Substitutions in an antibody Fv directed at a bacterial monooxygenase

The target was a bacterial antibiotic biosynthesis monooxygenase.

Target sequence: MILRSWHGVVPSRLGDAFDLYFRKVVIDEIEDLPGNLGVFFRLETQGEFTHIFLITYWDCWASIRRFAGANAHMAVTYPDDLKYELISDPIVLHQECLTIQPWYGES

Starting Fv, with each chain numbered sequentially: VH: EVQLVQSGAEVKKPGSSVKVSCKASGYNILYNNMHWVRQAPGQGLEWIGEIDPDDGETKYNQKFKDRATLTVDKSTSTAYMELSSLRSEDTAVYYCARGMQTRRRAYLAVWGQGTLVTVSS VL: DIQMTQSPSSVSASVGDRVTITCKASQSIDIYLAWYQQKPGKSPKLLIYKVGRLASGVPSRFSDSGSGTDFTLTISSLQPEDFATYFCQQADSLPWTFGGGTKVEIK

Predicted starting complex, target first:
């Protein structure tokens, strides 16, 4: 299992609108892809800026490359990101993970 | 707690219309498509249609296209399904169901309790 | 419309038994499938989606497999609370369609 970690920032005045956009366009695409095992993200407002933290889980590198292209360590950009004044980290972190206990979510 | 709470059971005559409400709570209704599914007594499940609450875009099963109308009131977080020209074959439990994150697929993660609509003369 | 054919229509089994339910699509749906459980007088409950993805709170005794046209749902060790009707549903193309259901009866 491979984790892919990304971070971005939008002005907080655009944070709510970006949240809906991000879910509808970016998350929707990623969760539909074969080989995606999960998506976790958080928007966190810190004063005038709202931070976006995205972690995606993948079965293998081939699945990541189908999403991100040959330069898989570069962040994927979407045409409408500019409308929200997104400042994206251009580089993403990949971490290969050992088998972990499944997250069952119930307690 | 995410919940979908539907309006109560209805008895209708053939040729009339019914409008079923579905109140969403515990999440932002704009995040996911809302679907409508029915189940005739002792029968399987039949998808009626879906609505994107953000922009109001609808998609219908062609079987219902001319009789079903899906709407959302964003201010009350309430989805509606109206079915017109009712027949006895429309007697069923009608469910609203929230899709998952993706709008490309219908994975119906949260269901309302159902609304029995009985159409009899 | 894609037709979904389930078998068997019903099964009687004892607590602890392994139960397998099959679902066939009239054309390829890749991995875009969901499974639902419905107890008498209750709404359906999502169990599994996108082959292999357990919904939140679903016990690990539930699993599925398949791709293309042939799919299976497996309950590895049947429990008393698993008495229900099970439906498959394709999520490949509109209109979304369901299988006819499989009633699981516990002796």
């Amino acid at each position: 299992m491979i984790l892919r970690s990304w971070h971005g920032v939008v002005p907080s005045r655009l944070g709510d609108a970006f949240d809906l956009y991000f879910r509808k366009v970016v998350i929707d695409e990623i969760e539909d892809l074969p080989g995606n095992l999960g998506v976790f993200f958080r928007l966190e407002t810190q004063g005038e800026f709202t931070h976006i933290f995205l972690i995606t889980y993948w079965d293998c590198w081939a699945s990541i490359r189908r999403f991100a292209g040959a330069n898989a360590h570069m962040a994927v950009t979407y045409p409408d990101d500019l409308k929200y004044e997104l400042i994206s980290d251009p580089i993403v972190l990949h971490q290969e993970c050992l088998t972990i206990q499944p997250w069952y979510g119930e307690s | 707690e995410v919940q979908l709470v539907q309006s109560g059971a209805e008895v209708k005559k053939p040729g009339s219309s019914v409008k079923v409400s579905c109140k969403a709570s515990g999440y932002n209704i704009l995040y996911n498509n809302m679907h409508w599914v029915r189940q005739a007594p002792g029968q399987g499940l039949e998808w009626i249609g879906e609505i994107d609450p953000d922009d109001g875009e609808t998609k219908y099963n062609q079987k219902f296209k001319d009789r079903a109308t899906l709407t959302v009131d964003k201010s009350t977080s309430t989805a509606y399904m109206e079915l017109s020209s009712l027949r006895s074959e429309d007697t069923a439990v009608y469910y609203c169901a929230r899709g998952m994150q993706t709008r490309r697929r219908a994975y119906l993660a949260v269901w309302g309790q159902g609304t029995l609509v009985t159409v009899s003369s | 419309d894609i037709q979904m054919t389930q078998s068997p229509s019903s099964v009687s089994a004892s607590v602890g038994d392994r139960v397998t339910i099959t679902c066939k699509a009239s054309q390829s749906i890749d991995i875009y499938l969901a499974w639902y459980q419905q107890k008498p007088g209750k709404s359906p409950k999502l169990l599994i989606y996108k082959v292999g993805r357990l919904a939140s709170g679903v016990p690990s005794r539930f699993s599925d497999s398949g791709s293309g046209t042939d799919f299976t749902l497996t309950i590895s060790s049947l429990q008393p609370e698993d008495f229900a009707t099970y439906f498959c549903q394709q999520a490949d193309s509109l209109p979304w369609t369901f299988g006819g259901g499989t009633k699981v009866e516990i002796k």

All structures and binding changes described here were predicted by computation, and none was measured.

The first design carried heavy-chain Y31I, and its predicted affinity was greatly reduced. In CDR-H1, the tyrosine had hydrogen-bonded to target D19 and rested against target L20 and R23. With isoleucine, which has neither ring nor hydroxyl, the antibody could not be placed reliably. The starting Fv remained the running best.

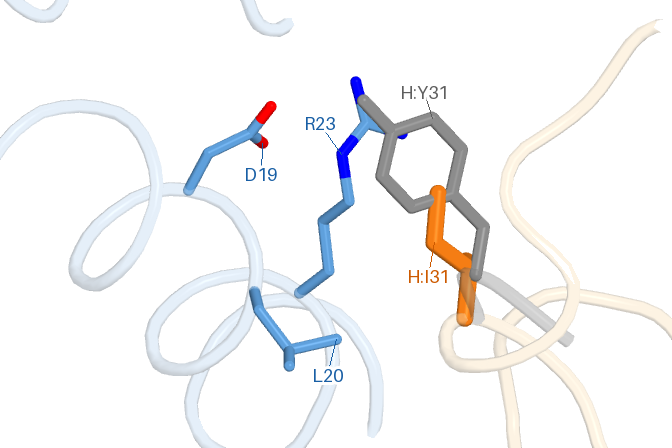
Heavy-chain Y31I is shown beside target D19, L20 and R23, with the old side chain gray, the new one orange and target residues blue. Here and below, any dashes link polar atoms that lie close in one sampled model; a bond that most other predictions lack is treated as absent in the text.

The light-chain D30S variant was compared with the running best, and its predicted binding was judged better. Neither residue at this CDR-L1 position made a lasting target contact. Elsewhere, heavy-chain T102 gained packing against target D28 and a hydrogen bond to its backbone, while heavy-chain Q101 lost its bond to the backbone of target R23. Removing a negative charge may have suited this acidic site, although no direct contact explained the gain. D30S was carried forward.

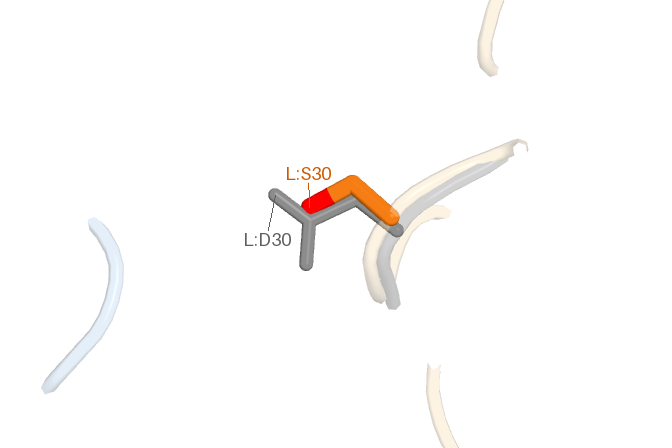
Light-chain D30S is shown with no target residue near enough to draw.

For heavy-chain T102K, the prediction was far worse binding. This CDR-H3 threonine had fitted against target D28, hydrogen-bonding to both its side chain and its backbone, while its own backbone bonded to target E31. Lysine gave no dependable complex, suggesting that a complementary charge could not replace that close polar fit.

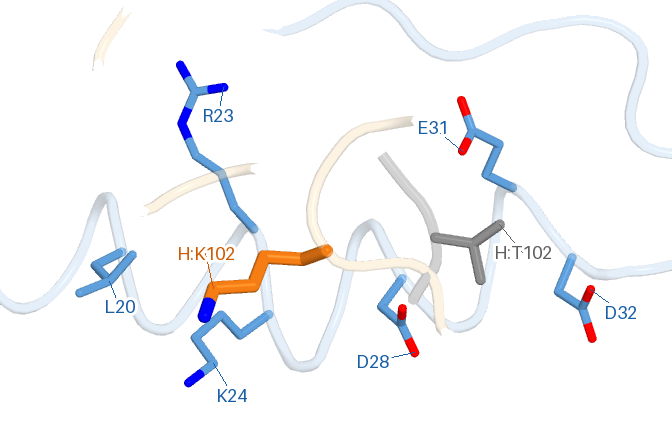
Heavy-chain T102K is laid onto the earlier design's pose near target K24, D28, E31 and D32.

Predicted affinity after light-chain R53Y was reduced. The CDR-L2 arginine had lain against target L37 and hydrogen-bonded to the backbone of target N36 and L37. Tyrosine kept the packing and the N36 bond but lost the L37 bond. Heavy-chain Y31 and Q101 gained contacts, whereas heavy-chain T102 and R105 lost some with target D28 and D32, respectively, so the cost may have been spread across both chains.

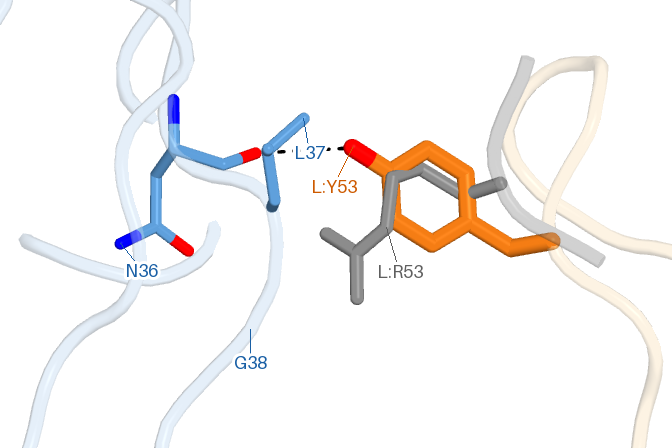
Light-chain R53Y is shown beside target N36, L37 and G38.

Set against the running best, heavy-chain R103D was predicted to bind far worse. The CDR-H3 arginine had packed against target K24 despite their like charges, and its backbone had hydrogen-bonded to target D28. Aspartate offered an opposite charge to K24, yet no reliable binding arrangement emerged. The long side chain may have mattered more than the repulsion, and an acid near target D28 may have introduced a repulsion of its own.

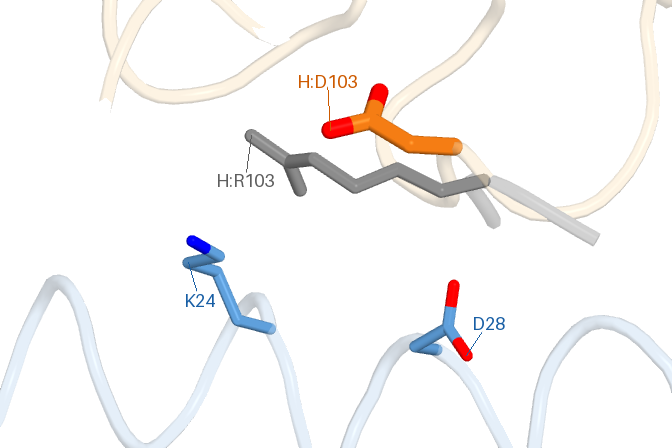
Heavy-chain R103D is laid onto the earlier design's pose near target K24 and D28.

The computed verdict on heavy-chain Y31D was far worse binding. In the running best, tyrosine bonded to target D19 and leaned on target R23, but the variant had no well-defined position on the target. Aspartate probably sacrificed the ring's packing while bringing a negative charge close to D19.

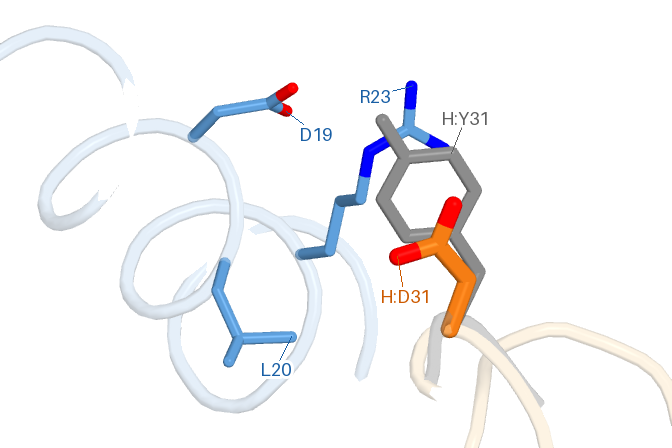
Heavy-chain Y31D is laid onto the earlier design's pose near target D19, L20 and R23.

Modelled affinity after heavy-chain Y31N fell sharply. Asparagine is neutral and can donate a hydrogen bond, but it too left the complex uncertain. Charge alone therefore seemed unlikely to explain the losses at this position, which pointed toward the reach or flat surface of tyrosine.

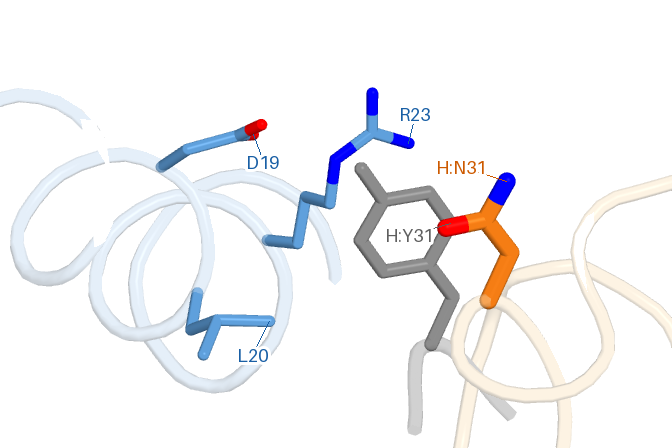
Heavy-chain Y31N is shown beside target D19, L20 and R23.

The heavy-chain T102F design was judged far worse than the running best in predicted binding. Phenylalanine lay against target E31 but retained none of threonine's hydrogen bonds. Heavy-chain Q101 also lost its packing with target I27 and E31, as did light-chain R53 with target L37. The bulky ring appeared to disturb the interface beyond its own position.

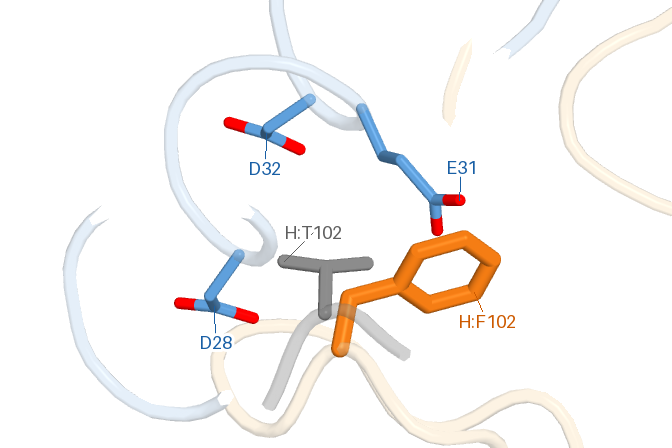
Heavy-chain T102F is shown beside target D28, E31 and D32.

For heavy-chain Q101N, the prediction was better binding. Like glutamine, asparagine at this CDR-H3 position packed against target I27 and E31 and bonded to E31 through its backbone. It also added a side-chain hydrogen bond to E31, plausibly because the shorter residue held its amide in a more suitable place. Q101N joined light-chain D30S in the running best.

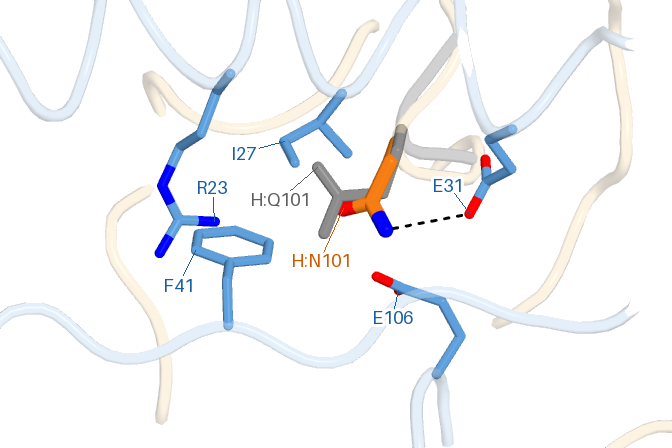
Heavy-chain Q101N is shown with target residues including R23, I27 and E31.

Expected affinity after light-chain R53W was reduced. Tryptophan spread across target N36, L37 and G38 but gave up arginine's hydrogen bond to the L37 backbone. Bonds from the heavy-chain T102 backbone to target E31 and from light-chain K50 to the target L33 backbone also disappeared. Broader packing apparently did not repay the loss of polar contacts and positive charge.

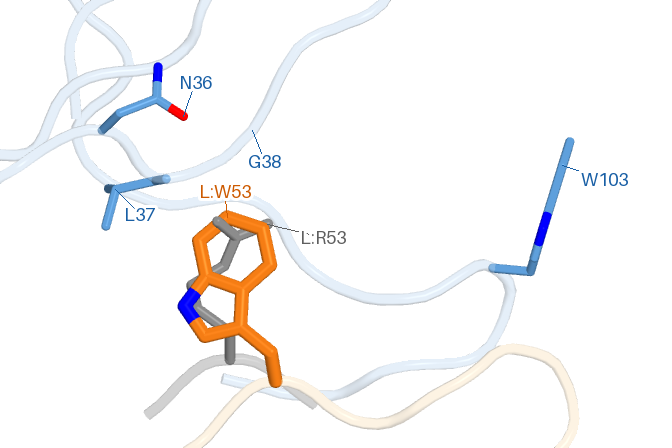
Light-chain R53W is shown beside target N36, L37, G38 and W103.

When heavy-chain Y31F was compared with the running best, its predicted binding was about equivalent. Phenylalanine lost the hydrogen bond to target D19 but packed against target D19, L20 and R23. Because only the hydroxyl had been removed, this design suggested that the ring supplied most of tyrosine's value. The running best kept tyrosine.

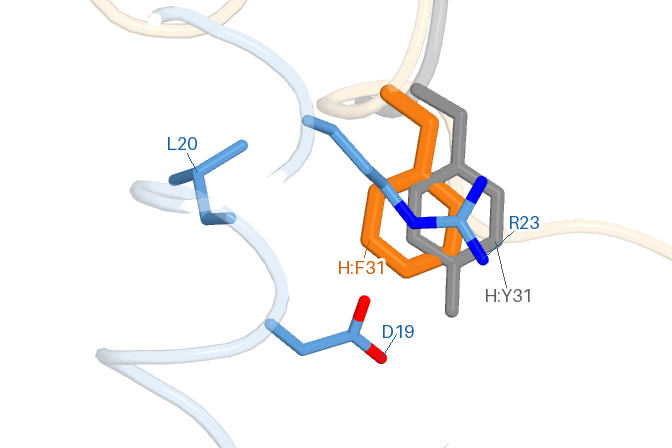
Heavy-chain Y31F is shown beside target D19, L20 and R23.

The computed verdict on heavy-chain T102Y was worse binding. Tyrosine packed against target K24 and D28 and bonded to D28 through its backbone, in place of threonine's hydrogen bonds. Light-chain I31 and Y32 gained contacts, but heavy-chain N101 lost packing with target I27 and E31, and heavy-chain R104 with target E29. Again, a large residue seemed to unsettle the fit of CDR-H3.

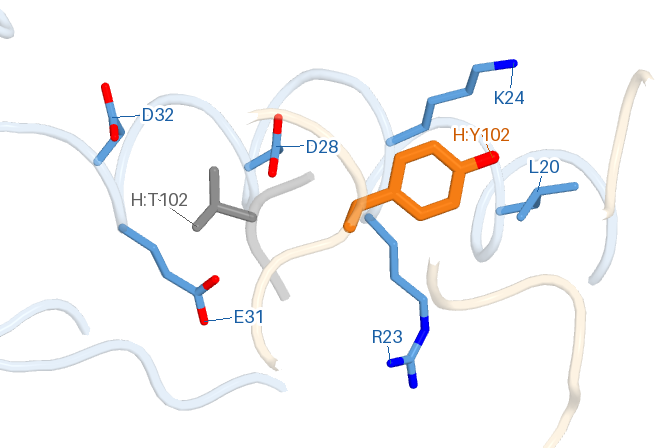
Heavy-chain T102Y is shown with target residues including K24, D28 and E31.

Predicted affinity after heavy-chain Y31R was greatly reduced. Whereas tyrosine had engaged target D19, L20 and R23, arginine yielded no trustworthy model of the complex. It could in principle have paired with D19, but it lacked the aromatic ring and may have been repelled by R23.

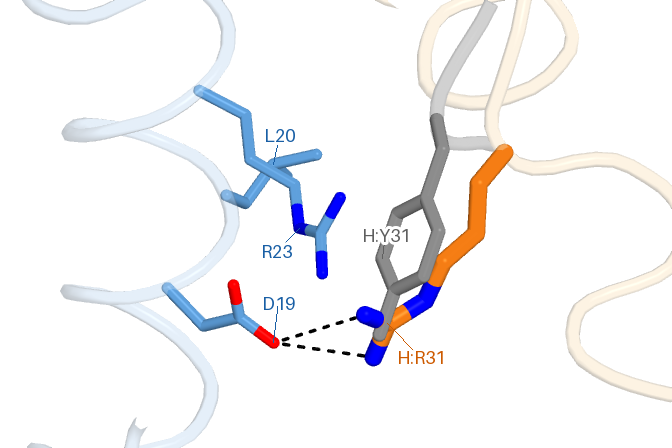
Heavy-chain Y31R is shown beside target D19, L20 and R23.

The heavy-chain M100G variant was weighed against the running best, and its modelled binding was better. The CDR-H3 methionine had only grazed target E31, and glycine made no persistent contact. Light-chain Y32 gained a hydrogen bond to the backbone of target D32, and light-chain R53 gained a salt bridge with target E31. Meanwhile, heavy-chain N101 lost packing with target I27, and the heavy-chain T102 backbone lost its bond to E31. Less bulk or greater backbone freedom may have let the light chain settle more favorably. M100G was carried forward.

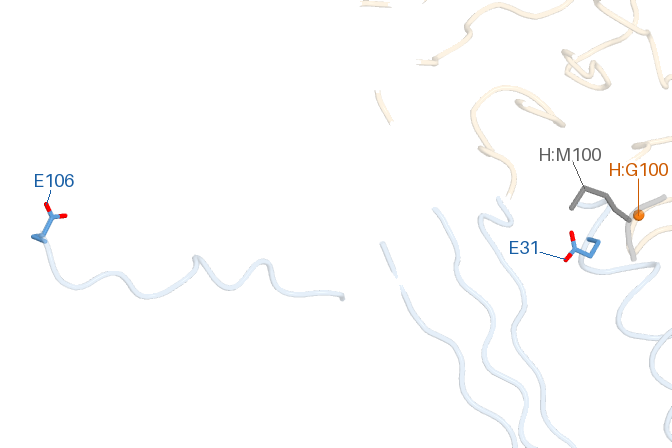
Heavy-chain M100G is shown beside target E31 and E106.

For light-chain Y32R, the prediction was no clear difference in binding. This CDR-L1 substitution exchanged a hydrogen bond to the backbone of target D32 for a salt bridge with its side chain. Heavy-chain D54 gained packing with target K24, while light-chain K50 lost its bond to the target L33 backbone. The changes appeared to cancel, and tyrosine was retained.

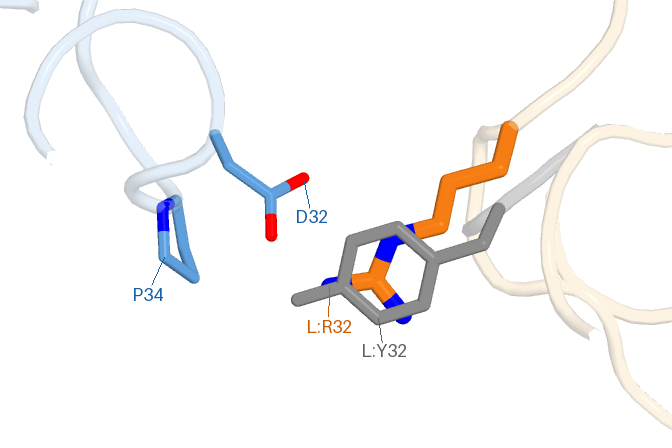
Light-chain Y32R is shown beside target D32 and P34.

Computed affinity after heavy-chain L30Y was reduced. The CDR-H1 leucine had made a hydrophobic contact with target L20, which tyrosine only brushed. Although heavy-chain N101 regained packing with target I27, the larger, more polar ring seemed a poorer partner for L20.

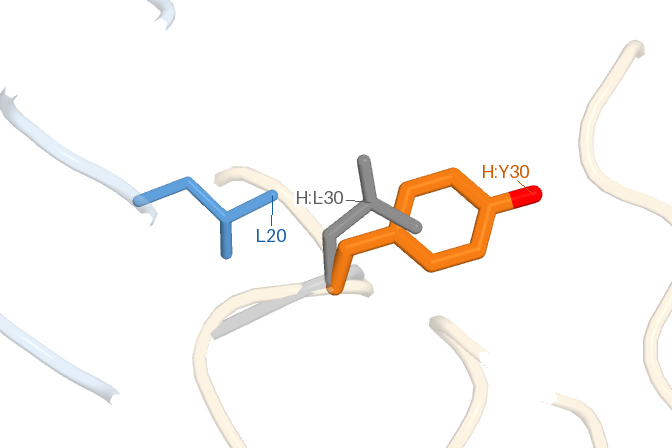
Heavy-chain L30Y is shown beside target L20.

Compared with the running best, heavy-chain R104N was predicted to bind worse. The CDR-H3 arginine had formed a salt bridge with target D28 and lain along target E29 and D32. Asparagine held none of these contacts, and packing shifted at heavy-chain N101 and T102. This acidic patch probably favored both the length and the charge of arginine.

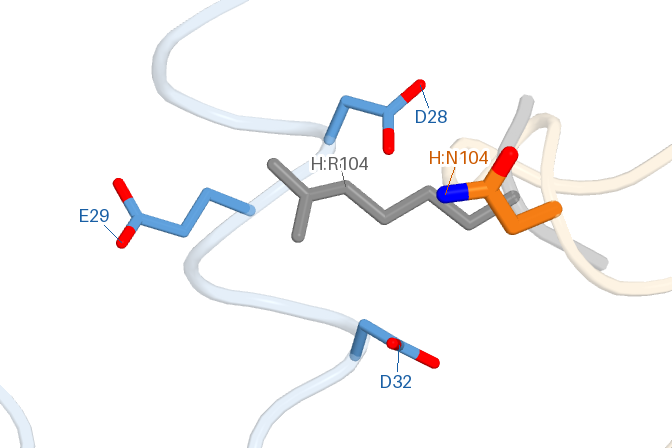
Heavy-chain R104N is shown beside target D28, E29 and D32.

The computed verdict on light-chain R53D was worse binding. Arginine's salt bridge with target E31 and packing against target L37 gave way to glancing contact with target N36 and L37. Heavy-chain N101 regained packing with target I27, but heavy-chain T102 lost it with E31. Aspartate, like both aromatic replacements, lacked the flexible, positively charged side chain that seemed to suit this position.

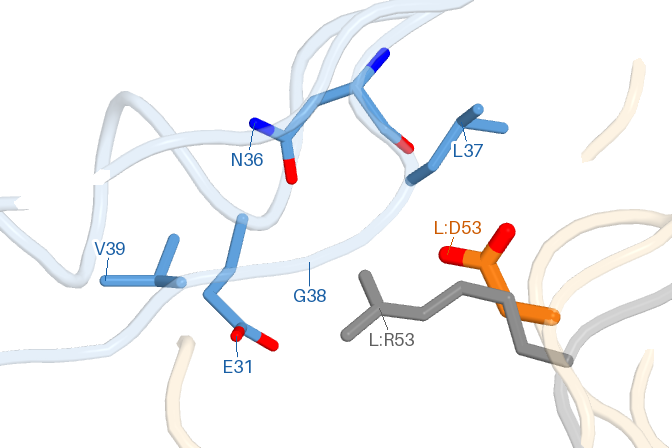
Light-chain R53D is shown with target residues including E31, N36 and L37.

The best design overall combined light-chain D30S with heavy-chain M100G and Q101N. It was predicted to bind far better than the starting Fv, and its interface was modelled with confidence.

Final sequence: VH: EVQLVQSGAEVKKPGSSVKVSCKASGYNILYNNMHWVRQAPGQGLEWIGEIDPDDGETKYNQKFKDRATLTVDKSTSTAYMELSSLRSEDTAVYYCARGGNTRRRAYLAVWGQGTLVTVSS VL: DIQMTQSPSSVSASVGDRVTITCKASQSISIYLAWYQQKPGKSPKLLIYKVGRLASGVPSRFSDSGSGTDFTLTISSLQPEDFATYFCQQADSLPWTFGGGTKVEIK

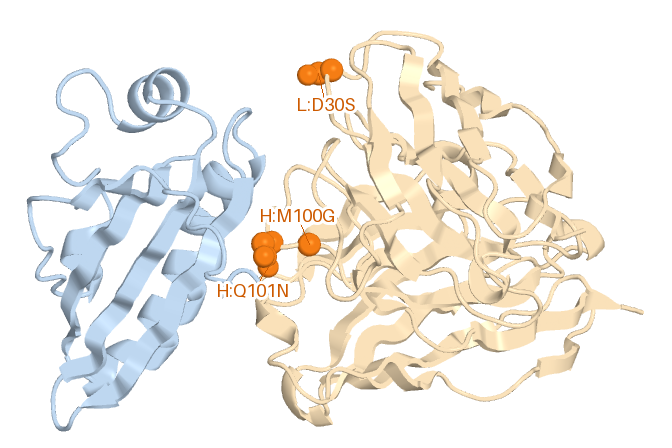
The final complex is shown with the target pale blue, the binder pale orange and the side chains that differ from the start as orange spheres.

The predictions favored a binder that met the acidic helical surface of target D28, E29, E31 and D32 with short polar residues and long basic ones. On the heavy chain, this meant asparagine at 101, threonine at 102 and salt-bridging arginines at 104 and 105. Target K24 was held by packing from heavy-chain R103 and salt bridges from heavy-chain D52 and D54. Near target D19, L20 and R23, the preferred heavy-chain residues were leucine at 30 and tyrosine or phenylalanine at 31. On the light chain, R53 spanned target E31 and L37, Y32 and K50 bonded to the target backbone, and I31 rested against target P34. The roles of heavy-chain D52, D54 and R105 and light-chain I31 and K50 were inferred from modelled contacts alone.

The predictions disfavored non-aromatic residues at heavy-chain 31, large ones at heavy-chain 102, tyrosine at heavy-chain 30, and every replacement tried for heavy-chain R103 and R104 or light-chain R53. Offering an opposite charge to a nearby target residue was not enough when it displaced a close fit. The predicted gains came from keeping the main contact residues while shortening an amide side chain and removing bulk or negative charge at positions that scarcely met the target.